Substitutions in an antibody Fv against a Xanthomonas TIR domain-containing protein

The surface covered by this antibody Fv centered on an exposed helix of its target, a TIR domain-containing protein from Xanthomonas. Small and nonpolar side chains lined the helix, with charged and polar groups along its edges and in neighboring loops. All structures and binding effects described here, however plausible, were computed and not measured.

Target sequence: MTKKRAFISFDYHHDEGAKTMLAGQAKLPDSPFDFKDNSVDEHLTGDWQEKVKRRMDNVDVVIVLCGQHTHTAMGVAAELRIAKEKNKPYFLLAAYSDKTCTKPTSASETDKLYNWTWDNLKILIGGGR

Starting design: VH: DVQLVESGGGLVQPGGSRKLSCAASGFTFSDYYMHWVRQAPEKGLEWVAYIDPGSNMKYYADTVKGRFTISRDNPKNTLFLQMTSLRSEDTAMYYCARSDMGTKGSSLAMDVWGAGTTVTVSS VL: DIQLTQSPASLAVSLGQRVTISCRASESVSFSYSKLLQWYQQKPGQPPKLLIYAASKLQSGVPARFSGSGSGTDFSLNIHPVEEDDIAMYFCQQSFIPPFTFGGGTKLEIK

The two are predicted to dock like this:
């Protein structure tokens, strides 16, 4: 399986630890994905969404890393909207196995929140839902 | 008091099996990543494996991959290391340790360690 | 695997002096604003004890004479002033890319 290039959307204020762990897993030899790009700390600039659109042109899949406060993360909500507009494959991944994780406000009722397991990552990256 | 206590060590023959236990107390065990780290006599530290709070994600050092299995029983506040196909180079003090994901700063530092249990692989 | 090289392997210093222990990683263990490098102390017959996490943050209960610095591939543990209680092995450890490897250790003695 060829590694897929991934954009990781995450709540910068709360979930940087989870994003960092996922990025470390991407570097493993057997990982199904490469960490390519992620949410930026530039959400307050006027051109940040255009920057995100350009980054998403260079990835195969968007991973939406959902923590306890993701329902309040307006940047993540906007990034998922952009992924949908560009018809980018995406999936929602629970950042914590021991905490209640929430979806961004741009998620639909049919968007499942998947457990963060190696088996799920392989399936989800490969396009399974 | 936050405490981790390993057990299950001892003498075992090459090719044998052994299951180590780590009993946790004084904290919410199910909130934490757990690790096994070993130290051969007169040697440095070798990270062995970790398991996330929900048993959704596990990772092993190459030196033990395929032979060792990490697991946990959260209701019983217990971490396990099932070891099989033991070799003389597996002789070490085995420590369990906890870490969290480090929601700020992302450290995954192992802030509490047990006193260890010794596994000796000898014919 | 990320290899961590510590130097020196051992040293002996006088009470009150400054000690600097180096840890060099084979590839970066800094990612975004995170520095995934820890320092542990291990006294004879005891398990390791966390001193520094995230390269420079002092663990609760650890004396302020311990400090850490660095980023990317180059990190340091500093002890000043050195006290008799500091006779131990010191290990760095990275927590970015599994396996979460340790450095080879540095033995500190008081002469």

Residues are numbered sequentially along each chain, not by an antibody scheme. At the start, VH gathered around target Met21 and reached the loops bearing Ser97 and Thr117, while VL lay along the target helix from Lys19 toward Leu28.

Variant 1 changed VH Ala109 to His, VL Ser32 to Glu and VL Ser95 to Thr. Of the old residues, only Ser32 had a steady contact, a hydrogen bond to target Lys19. The variant ranked better and became the running best. VL Glu32 formed a salt bridge with Lys19 and a hydrogen bond to target Asn38, which probably outweighed the like charge of target Glu16 nearby. The other new residues made no lasting contact, and VH Ser106 lost touch with target Thr20.

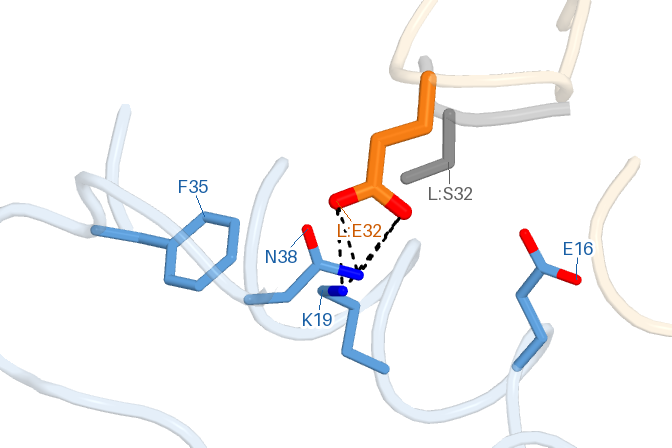
VL Ser32 to Glu, with the old side chain gray, the new one orange, and target Glu16, Lys19, Phe35 and Asn38 blue. Dashes in these pictures mark polar contacts in a single prediction; the text goes by what most predictions agree on, which may be fewer bonds.

Variant 2 returned VH His109 to Ala and VL Glu32 to Ser. His109 had no steady partner, whereas Glu32 had engaged target Lys19 and Asn38. This pair was computed to be unfavorable. Ser32 made only a backbone hydrogen bond to target Asp37. Loss of the salt bridge was the likeliest cause, although an indirect role for His109 remained possible.

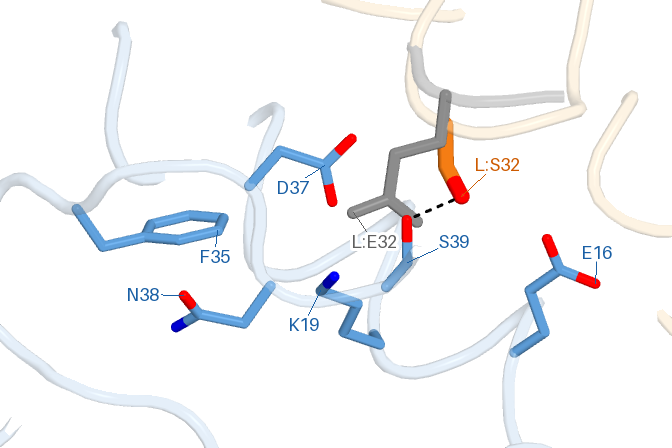
VL Glu32 to Ser, near target Glu16, Lys19, Asp37 and Asn38.

Variant 3 combined VH Gly54 to Asp with VH Tyr59 to Gly. The glycine backbone had hydrogen-bonded to target Ser97, and the tyrosine had rested against target Leu28. The result was a far poorer predicted binder. It could not be placed reliably, so its contacts were unknown. An aspartate may have been crowded or repelled near target Asp98, while removing the ring may have uncovered Leu28.

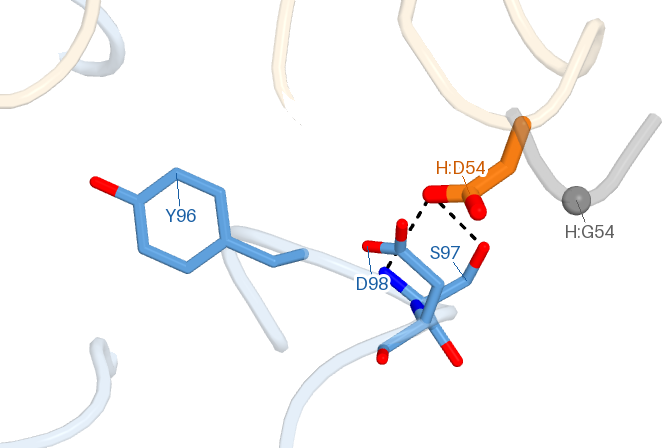
VH Gly54 to Asp, beside target Tyr96, Ser97 and Asp98.

Variant 4 changed VH Tyr59 to Leu, VL Ser34 to Tyr and VL Ile97 to Tyr. On the target, Tyr59 had met Leu28, Ser34 had grazed Glu16 and Thr20, and Ile97 had leaned on Lys27. It ranked far worse, and its orientation was uncertain. The new rings may have been too bulky, or the loss of Tyr59 may again have mattered.

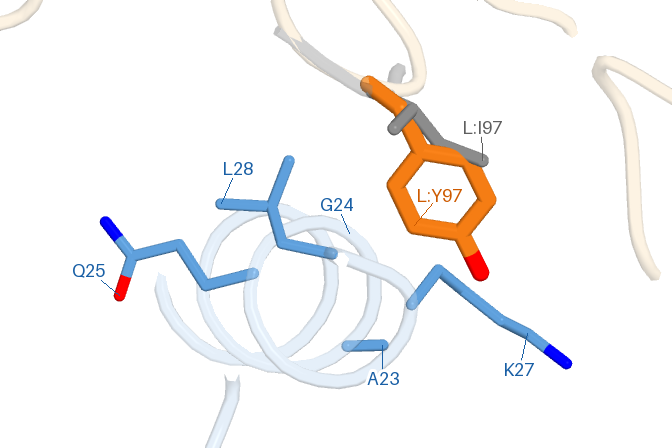
VL Ile97 to Tyr, overlaid on the earlier design's pose, near target Gly24, Lys27 and Leu28.

Variant 5 changed VH Met101 to Phe and VH Thr103 to Glu. The methionine had touched target Ala18 and Met21, and the threonine had no regular partner. Together these were predicted to be helpful, and both were carried forward. Phe101 covered target Gly17, Ala18, Met21 and Tyr96. Glu103 reached target His14 and Gln68 and hydrogen-bonded to His69, despite lying near Asp15. A flat ring plausibly suited the small helix residues, and a longer polar side chain the histidines, but neither substitution was tested alone.

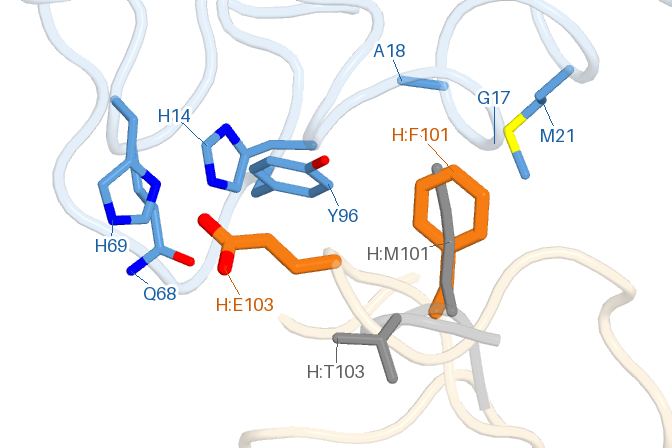
VH Met101 to Phe and Thr103 to Glu, with target His14, Gly17, Ala18, Met21, His69 and Tyr96.

Variant 6 paired VH Tyr50 to His with VH Pro53 to Ile. Tyr50 had by then only brushed target Gln25, while Pro53 had sat against target Asp98. The pair was computed to be strongly unfavorable. His50 skimmed target Met21, Ile53 met target Lys99, and VH Phe101 lost target Gly17 and Ala18. Replacing the rigid proline may have shifted the fit, at a cost that new contacts, including a salt bridge from VH Asp31 to Lys99, did not repay.

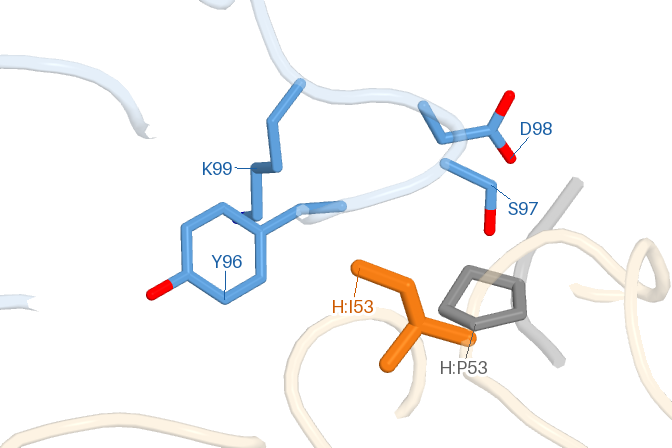
VH Pro53 to Ile, beside target Tyr96 through Lys99.

Variant 7 changed VH Asp31 to Ser and VH Asp100 to Glu. Asp31 had lain near target Asp98, and Asp100 had no steady contact. This was a better predicted binder and became the running best. Ser31 touched Asp98 only lightly, and Glu100 found no partner, so relief of charge repulsion was the simplest explanation.

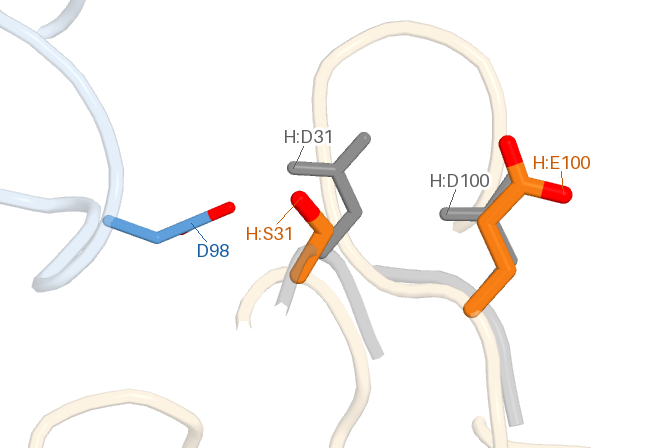
VH Asp31 to Ser and Asp100 to Glu, with target Asp98.

Variant 8 changed VH Asn56 to Ser and VL Phe31 to Thr. Asn56 had contacted target Thr117, and Phe31 had spanned target Lys19, Thr20, Ala23 and Phe35. The combination was predicted to be very harmful, and no dependable arrangement of the complex emerged. Threonine was probably too small to cover the patch beneath the ring.

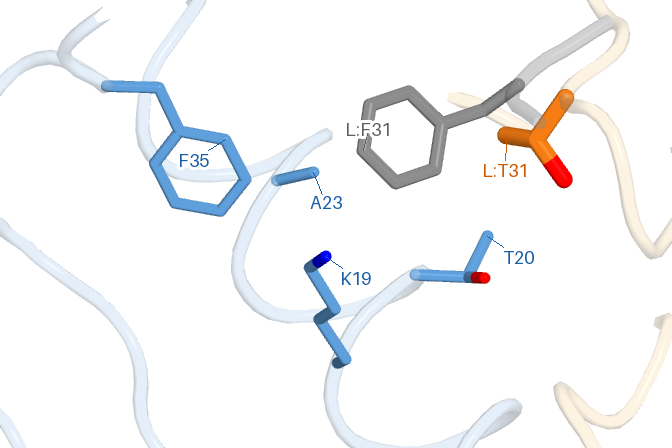
VL Phe31 to Thr, overlaid on the earlier design's pose, with target Lys19, Thr20, Ala23 and Phe35.

Variant 9 made three VH substitutions: Ser31 to Gly, Tyr50 to Phe and Ser106 to Lys. The first two positions had grazed target Asp98 and Gln25, respectively, and Ser106 had lain against target Gly17. It ranked far worse. Gly31 still grazed Asp98, Phe50 met target Met21, and VH Tyr59 gained a hydrogen bond to Gln25, but Lys106 had no stable contact. Lysine may have fitted poorly beside the helix, though the contacts did not explain so large a drop.

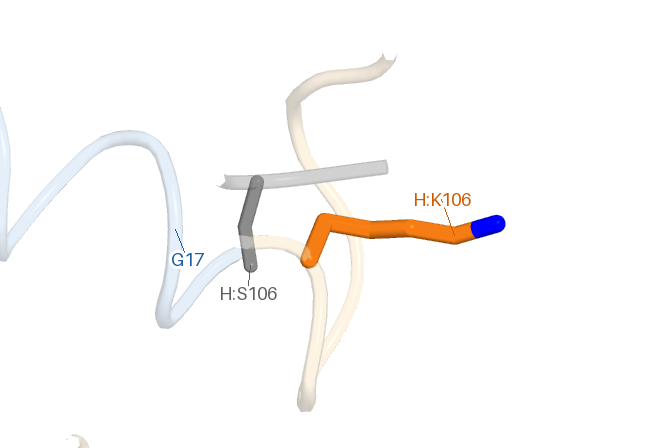
VH Ser106 to Lys, with target Gly17.

Variant 10 changed VH Gly102 to Leu, VH Glu103 to Thr and VL Phe31 to Ser. On the target, Gly102 had brushed Tyr96, Glu103 had engaged His14 and His69, and Phe31 had covered the patch around Ala23. A far poorer predicted binder resulted, with no trustworthy placement. Losing the ring, losing the histidine contacts or crowding the VH loop could each have contributed.

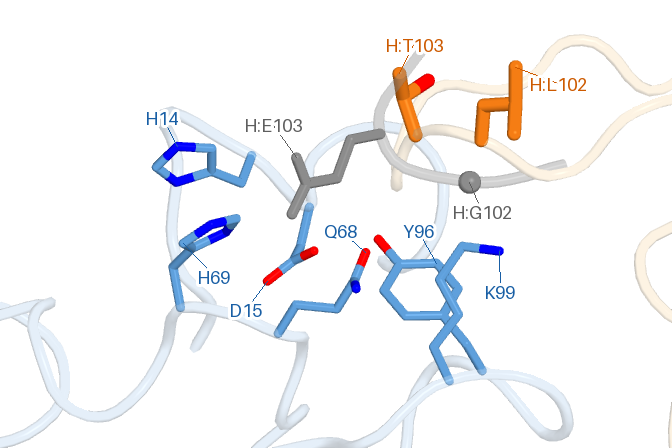
VH Gly102 to Leu and Glu103 to Thr, overlaid on the earlier design's pose, near target His14, His69 and Tyr96.

Variant 11 combined VH Ser31 to Asp with VH Asn56 to Ser. The old residues had grazed target Asp98 and contacted target Thr117, respectively. It ranked worse. Asp31 gained a salt bridge to target Lys99 but again faced Asp98, and Ser56 hydrogen-bonded to the backbone of target Trp116. Renewed repulsion or lost packing apparently outweighed these new bonds.

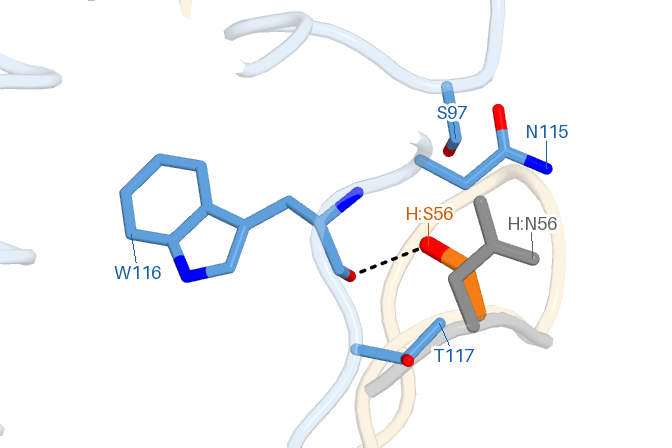
VH Asn56 to Ser, with target Ser97, Asn115, Trp116 and Thr117.

Variant 12 changed VH Asn56 to Met and VH Leu108 to Phe, at positions that had touched target Thr117 and Met21, respectively. The pair was predicted to be harmless but no real help, and it was not kept. Met56 contacted target Ser97, Asn115 and Thr117, and Phe108 stayed on Met21. VH Lys58 gained a backbone hydrogen bond to target Trp118 while VH Ser106 lost target Gly17, so gains and losses may have cancelled.

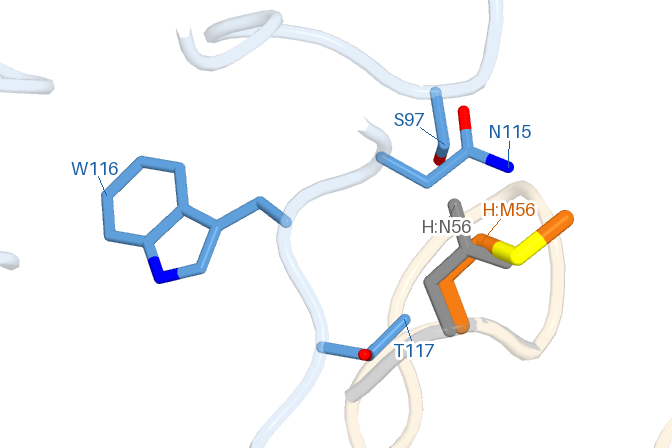
VH Asn56 to Met, with target Ser97, Asn115, Trp116 and Thr117.

Variant 13 changed VL Phe31 to Leu and VL Leu36 to Val. Both had touched target Thr20, with Phe31 also covering Lys19, Ala23 and Phe35. These substitutions were computed to be unfavorable. Leu31 kept only Lys19 and Thr20, and Val36 scarcely reached Thr20. The smaller side chains probably left gaps that new contacts from VL Tyr33 and Ser34 could not offset.

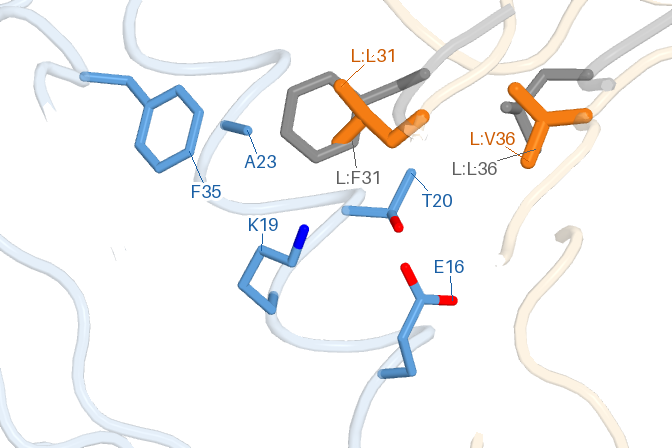
VL Phe31 to Leu and Leu36 to Val, with target Lys19, Thr20, Ala23 and Phe35.

Variant 14 changed VH Phe101 to Pro and VL Pro98 to Phe. Phe101 had covered target Gly17, Ala18, Met21 and Tyr96, and Pro98 had met target Leu28. The variant ranked far worse, and its position on the target was unresolved. Proline may have stripped away packing and bent the VH loop, or the new VL ring may have crowded Leu28.

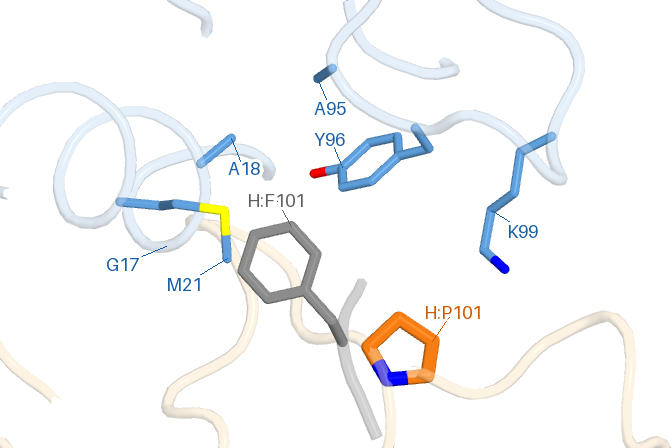
VH Phe101 to Pro, overlaid on the earlier design's pose, with target Gly17, Ala18, Met21 and Tyr96.

The best design overall was variant 7, which ranked far better than the start and had a confidently predicted interface. It carried VH Ser31, Glu100, Phe101, Glu103 and His109, together with VL Glu32 and Thr95.

Final design: VH: DVQLVESGGGLVQPGGSRKLSCAASGFTFSSYYMHWVRQAPEKGLEWVAYIDPGSNMKYYADTVKGRFTISRDNPKNTLFLQMTSLRSEDTAMYYCARSEFGEKGSSLHMDVWGAGTTVTVSS VL: DIQLTQSPASLAVSLGQRVTISCRASESVSFEYSKLLQWYQQKPGQPPKLLIYAASKLQSGVPARFSGSGSGTDFSLNIHPVEEDDIAMYFCQQTFIPPFTFGGGTKLEIK

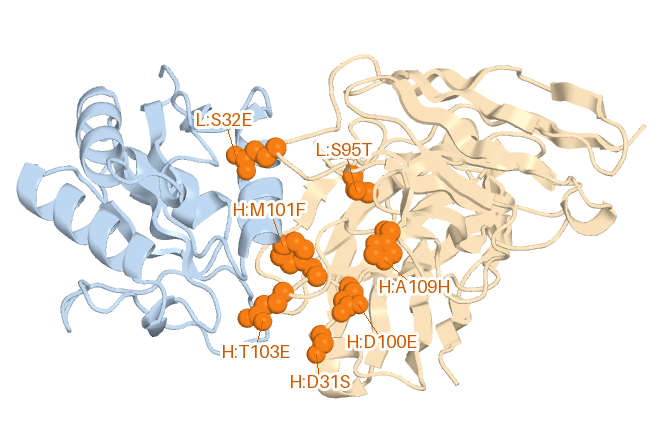
The final complex, with the target pale blue, the binder pale orange and side chains that differ from the start as orange spheres.

Because substitutions always came in groups, preferences at single positions remained inferences. The predictions favored broad nonpolar cover of the target helix: aromatic rings at VH 101 and VL 31, supported by VH Tyr33 and Leu108 on target Met21, VL Leu36 and Phe96 on target Thr20, and VH Tyr59 and VL Pro98 on target Leu28. At the edges, they favored glutamate at VL 32 facing target Lys19, glutamate at VH 103 facing target His14 and His69, and a neutral serine at VH 31 beside target Asp98. They also favored keeping VH Pro53, Gly54 and Ser106, while VH 56 tolerated methionine. They disfavored shrinking the aromatic side chains, placing acidic groups near target Asp98, and adding bulk where small residues already lay against the target.